A tryptophan lay amid the helices that formed this site on a HEPN domain-containing protein, its broad indole ring surrounded by leucines, tyrosines and scattered charges. The binder was an 81-residue miniprotein that met the site with two helices. Every structure and effect described here was computed by modelling the interface, and none was measured.

Target: MLDEERIKEANNNVKRYFKEKLIIRRDPETDIINTFRINSEDSLKVADYIFRENLSSLWVIVTSYYSMYYIANAVFFSLGYKVGDRISHKVTSDALIVFIRDKLAKNILEDYETAKREAMDLNNLSDELIESFDYERKKRSAFQYDMNTVVKRTKAGTSLERAKQFNFQLAKLLG

Starting binder: GRRERRIRRQIAELIRRKQAIAAKRVMAALAPLIDQYQNAVDDGDDAEASRVGNEMRRRHEAVMDPMATDFKAEALPILRQ

Folding the sequences together gives this model.
Amino acid sequence: MLDEERIKEANNNVKRYFKEKLIIRRDPETDIINTFRINSEDSLKVADYIFRENLSSLWVIVTSYYSMYYIANAVFFSLGYKVGDRISHKVTSDALIVFIRDKLAKNILEDYETAKREAMDLNNLSDELIESFDYERKKRSAFQYDMNTVVKRTKAGTSLERAKQFNFQLAKLLG
Amino acid sequence: GRRERRIRRQIAELIRRKQAIAAKRVMAALAPLIDQYQNAVDDGDDAEASRVGNEMRRRHEAVMDPMATDFKAEALPILRQ
Repeated sequence: MLDEERIKEANNNVKRYFKEKLIIRRDPETDIINTFRINSEDSLKVADYIFRENLSSLWVIVTSYYSMYYIANAVFFSLGYKVGDRISHKVTSDALIVFIRDKLAKNILEDYETAKREAMDLNNLSDELIESFDYERKKRSAFQYDMNTVVKRTKAGTSLERAKQFNFQLAKLLG
Repeated sequence: GRRERRIRRQIAELIRRKQAIAAKRVMAALAPLIDQYQNAVDDGDDAEASRVGNEMRRRHEAVMDPMATDFKAEALPILRQ
């Protein structure tokens, strides 16, 4: 949850990210910002189609989250901050708090953390993981496995709406 | 119509293939760490459990990042045909 301790953590981490070159100052480049914007819009179109056709809760949740990642990085770069050469979900989360917190409602910032956690939830892959792990008893106890995912479509719909709202609010900051 | 049914079939096939690949890659990335994590938890070694858990999350993200990128890149042409 977003509280004073989380904000202090994010501030400290971002200072370190600058020192380690995980975030750099760089003059904004319109082509790169637009690439992030297009990637975000395209991810939402894919997620929306898959949701409407009821083809996969997993891929709705995943593509919805990555749309949020893309638009967040478009906003960062428009402010002169480039997250490094590889995707970093923790860096993006901390940067949202440090660079954009005063420009967004608290719930929008918390929605990013929720979407990130849900996109990386191993339960989304549970049926395939069960088939791939012949030793499921031992493997299931290791990392917050929860095999009781009974409301997958409702979760996918919520993820899609969260991503649409996040994209709407962040797009205002671009322009 | 026929175009819409073809698109839906192609997206469904893409989803099935990518989900199987993602599960396999996550399994391969995490399997070496699962026993180490469980042993640290069983031993009450909170620092080691946290360290291994963080590495498992990093590896999971490292698998899913290119998978999500590739999925979008492959789905878009199908949707636009």

Predicted binding deteriorated after V26M in the binder's first helix. Valine had rested on target L125, whereas the longer methionine reached L129. Farther along the helix, binder I34, Y37 and Q38 lost contacts, which may have contributed.

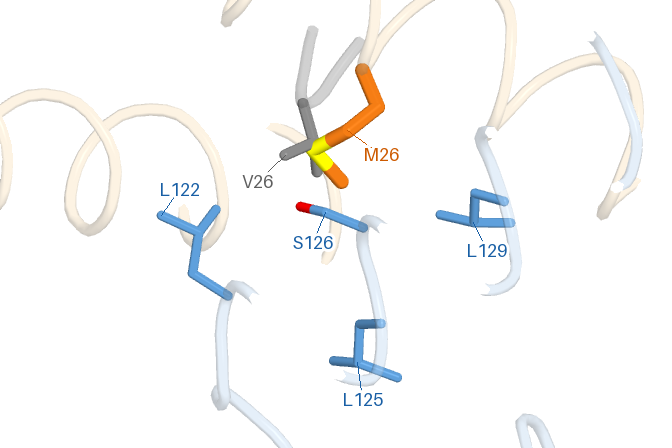
V26M, with the old side chain in gray, the new one in orange, and target L122, L125 and L129 in blue. Each close-up shows one of several predicted models, with close polar atoms joined by dashes; the text counts only contacts that most of the models share.

In the D65M variant, the binder's modelled hold was far weaker. From the second helix, aspartate had hydrogen-bonded to target Y66 and H89. Methionine still touched both, but the bonds vanished and the binder shifted, suggesting that nonpolar contact was a poor substitute here.

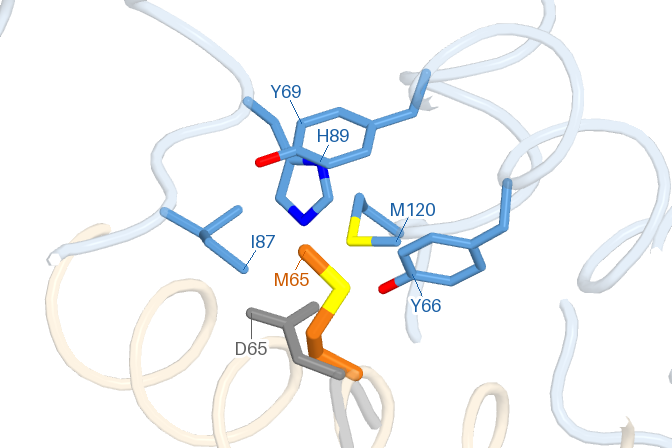
D65M beside target Y66, I87 and H89.

A68L gave a design expected to bind far more poorly than the current lead, still the starting sequence. Alanine had sat against target Y66. With leucine the binder could not be placed reliably, so no contacts were available to explain the loss.

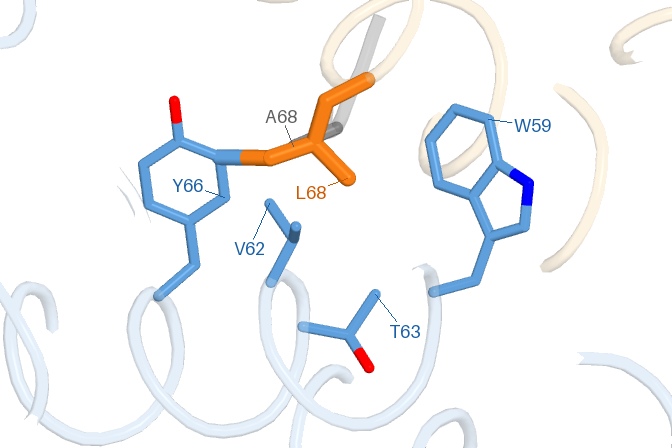
A68L with target W59, V62, T63 and Y66.

Put simply, H60F was predicted to leave the binder sticking much as before. Histidine had hydrogen-bonded to the backbone of target M120, whereas phenylalanine lay against target I50, L55, S56 and W59 in a different binding arrangement. The tie therefore did not show that the rings were interchangeable, and the mutation was not kept.

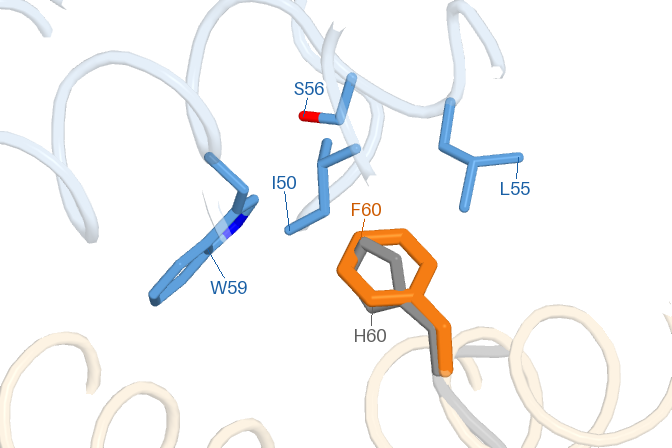
H60F near target I50, L55, S56 and W59, with the old binder superposed on the new pose.

Modelling V26D suggested better binding, and this design became the current lead. Aspartate touched target L125 just as valine had. Elsewhere, binder Q19 reached target W59 and binder M64 reached target V62, while other contacts lapsed. The carboxylate had no evident polar partner to explain the gain.

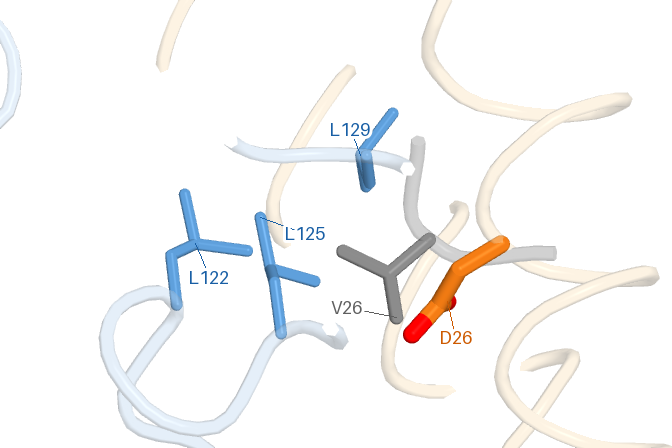
V26D beside target L122, L125 and L129.

Computed binding fell sharply after M64Y/F71L/L79M. Binder F71 had filled a largely nonpolar pocket made by target V46, I50, W59 and T63, where leucine reached only W59. Tyrosine at 64 lost target M120, and methionine at 79 kept leucine's partners. The emptier pocket was a plausible cause, although no mutation was tested alone.

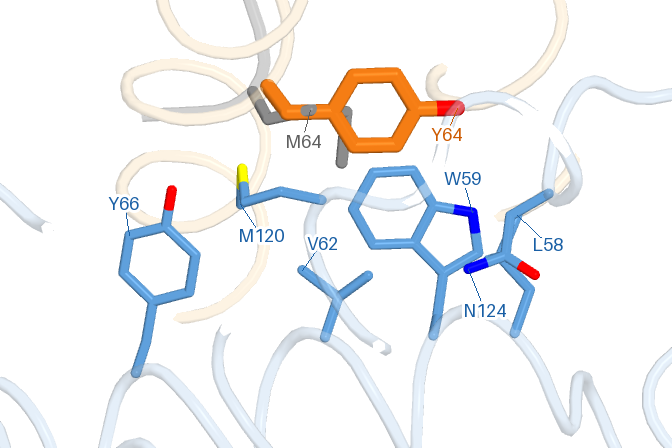
M64Y among target W59, V62, Y66 and M120.

With E61S/F71H/L79K, the predicted grip was also much weaker, and no dependable complex emerged. In the current lead, binder E61 touched target H89 and M120, while binder F71 and L79 covered the patch around target V46. Polar replacements probably suited that greasy patch badly, though the serine's share was unknown.

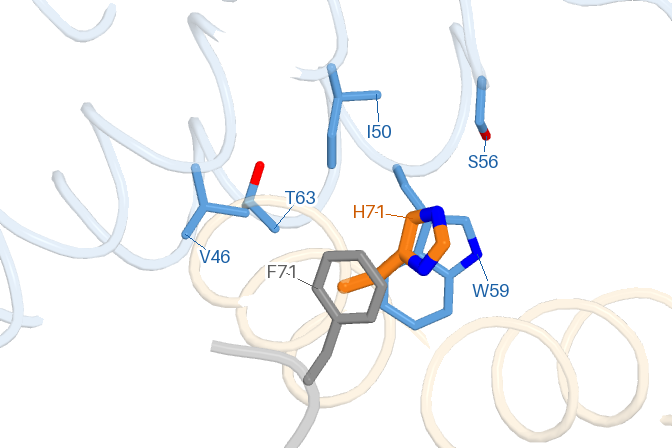
F71H near target V46, I50, W59 and T63, with the variant superposed on the earlier design's pose.

E4V was expected to bind on par with the current lead and was not retained. Near the start of the first helix, glutamate had only grazed target Y49, and valine found no lasting partner.

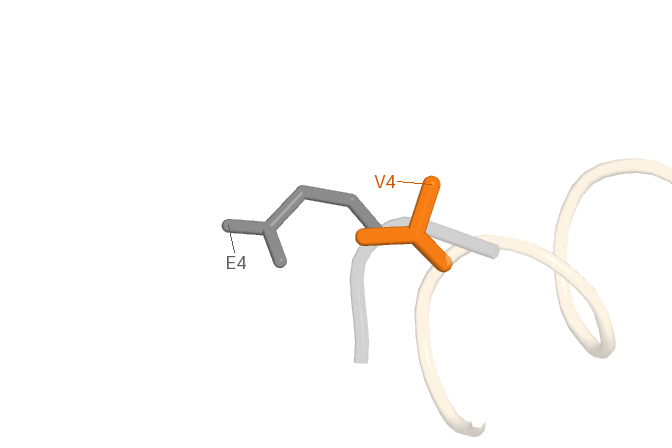
E4V, with no target residue near enough to draw.

A23V/H60F/E61F made the binder stick far less tightly in the prediction. Position 23 stayed at the fringe of the interface. Phenylalanine at 60 exchanged target M120 and L122 for L129, while phenylalanine at 61 kept target H89 and M120 and added A119. Binder M64 also left target M120, so disturbed packing there may have mattered, but the effects could not be separated.

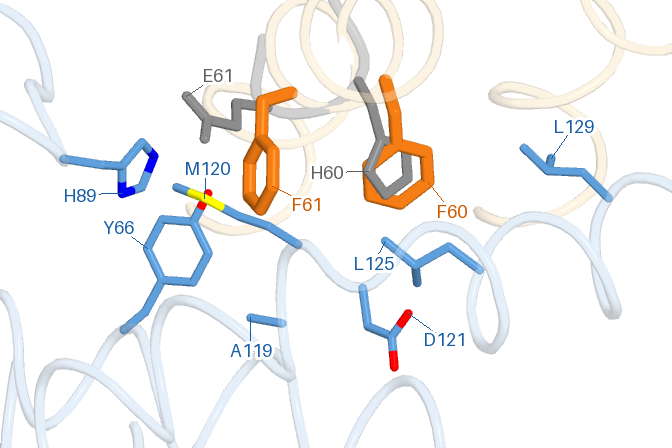
H60F/E61F beside target H89, M120, L125 and L129.

Calculations on L76S suggested essentially unchanged binding, and the current lead stood. Leucine had lain against target D42 and V46. Serine made no consistent contact and the binder moved, implying that this packing near the helix end was dispensable.

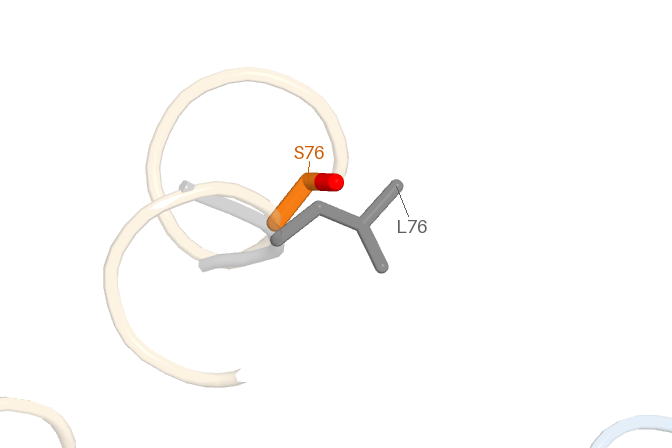
L76S, with the old binder superposed on the new pose and no target residue near enough to draw.

Predicted binding improved after Q19T, which joined V26D in the current lead. Glutamine had merely leaned on target W59, whereas threonine hydrogen-bonded to it and touched target E128. Binder I15, A22 and A23 gained contacts too, as though the shorter side chain let the first helix settle closer.

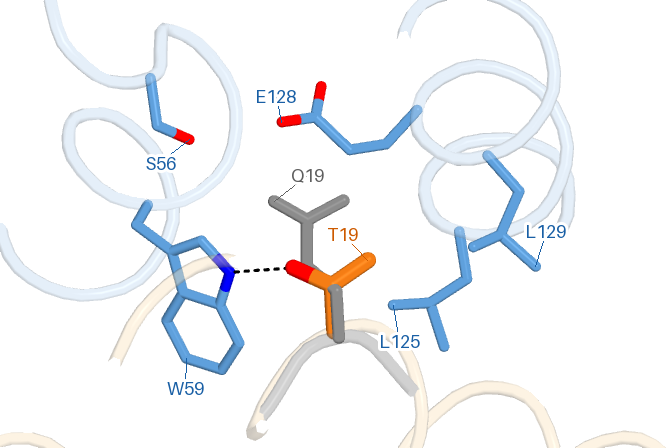
Q19T beside target W59, E128 and L129.

In the D26V/R57E/E61F variant, the modelled hold was stronger, and all three mutations were carried forward. Arginine at 57 had scarcely reached the target, but glutamate formed a salt bridge with target K116 and a hydrogen bond to the backbone of target K90. Phenylalanine at 61 spread across target Y65, H89, K116 and M120, and the restored valine stayed on target L125.

An acid facing lysine and a ring among aromatic neighbours both made chemical sense. Neither could be credited alone, however, and E61F had also appeared in a much poorer design. Since aspartate had earlier outperformed valine at 26, the reversion had not necessarily helped.

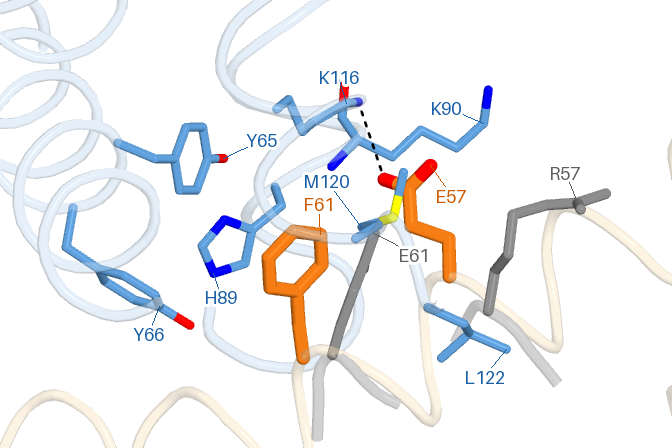
R57E/E61F among target Y65, H89, K90, K116 and M120.

A68H was predicted to match the current lead and was not adopted. Histidine kept alanine's contact with target Y66 and added T63 and Y70, for no net benefit. Its tolerance, albeit in a changed background, argued against size alone explaining the earlier leucine result.

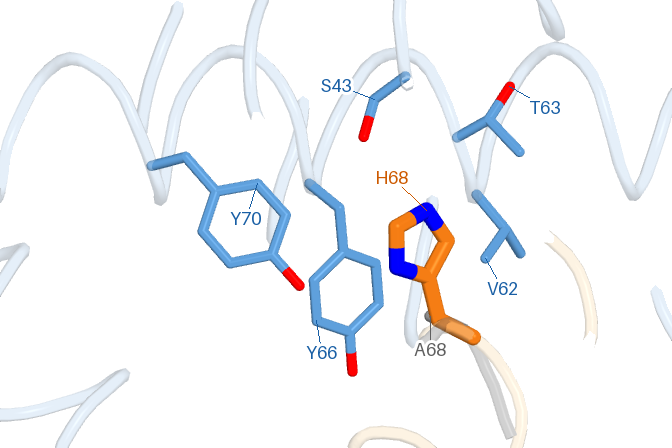
A68H beside target T63, Y66 and Y70.

In short, K72G left the binder's computed attachment about as it was. Lysine had hydrogen-bonded to target N39 and touched target D42. Glycine did neither, suggesting that these contacts added little, perhaps because water competes well for such polar groups. The current lead kept its lysine.

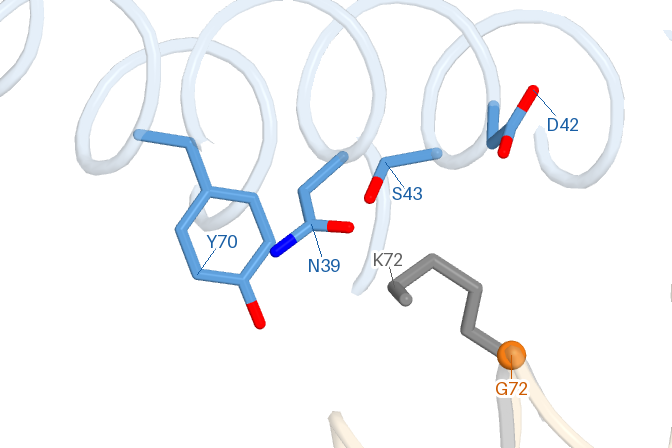
K72G near target N39, D42 and S43.

Modelling L30Y pointed to similar binding, and leucine stayed. Both side chains rested on target L122 from the first helix, and the larger ring found no additional partner.

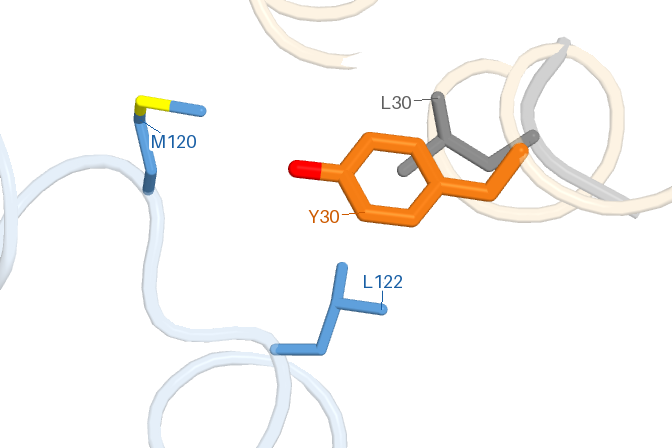
L30Y beside target M120 and L122.

Expected binding deteriorated greatly after I15V/R16K/D65A. Isoleucine had spanned target I50, L55, S56 and W59, of which valine retained only S56. Alanine at 65 preserved the backbone hydrogen bond to target Y66 but lost the side-chain bonds to Y66 and H89. Position 16 had hardly engaged the target, so the changes at 15 and 65 were the likelier causes.

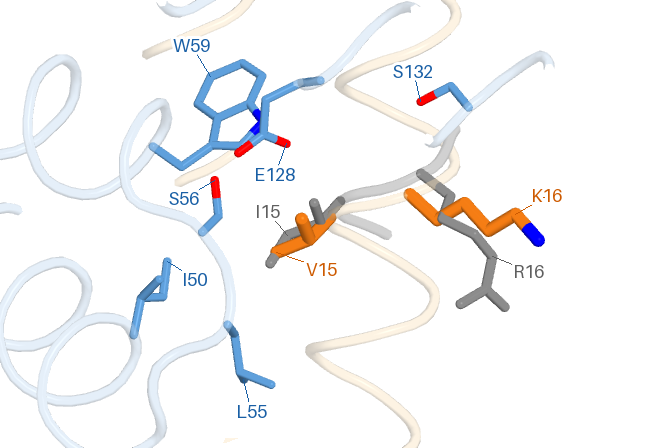
I15V/R16K near target I50, L55, S56, W59 and S132.

With T69N, the predicted hold was about the same, and the mutation was not kept. Threonine and asparagine alike only brushed target Y70 from the second helix.

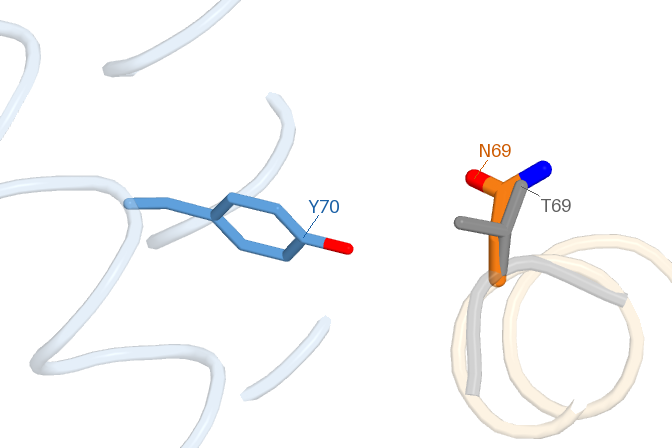
T69N beside target Y70.

The best design overall differed from the start by Q19T/R57E/E61F, position 26 having returned to valine. It was predicted to bind far better than the starting binder, through a confidently modelled interface.

Final binder: GRRERRIRRQIAELIRRKTAIAAKRVMAALAPLIDQYQNAVDDGDDAEASRVGNEMERRHFAVMDPMATDFKAEALPILRQ

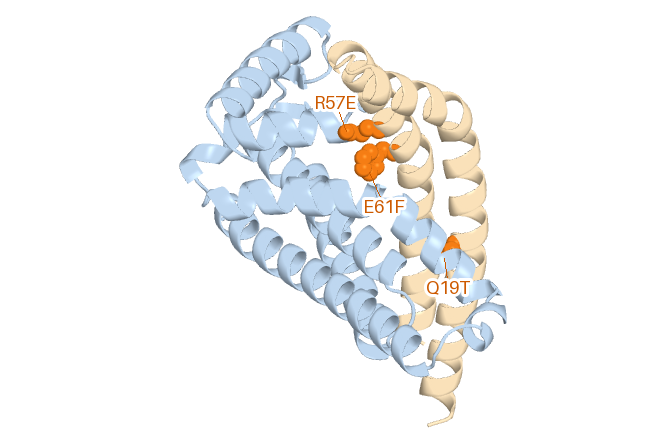
The final complex, with the target in pale blue, the binder in pale orange and the side chains that differ from the start as orange spheres.

Taken together, the predictions favored full nonpolar coverage of target V46, Y49, I50, L55 and W59, supplied by binder I7, I11, I15, F71 and L79. Beside that core they favored a small hydroxyl-bearing residue at 19 to bond with target W59, and aspartate at 65 to bond with target Y66 and H89. An acid at 57 and an aromatic ring at 61, supported only in combination, suited the surface around target K116 and M120.

Binder positions 4, 30, 69, 72 and 76 tolerated the mutations tried. The predictions disfavored methionine at 26, leucine at 68, removal of the carboxylate at 65, and combinations that shortened I15, replaced F71 with a smaller or more polar side chain, or placed phenylalanines at both 60 and 61 alongside valine at 23.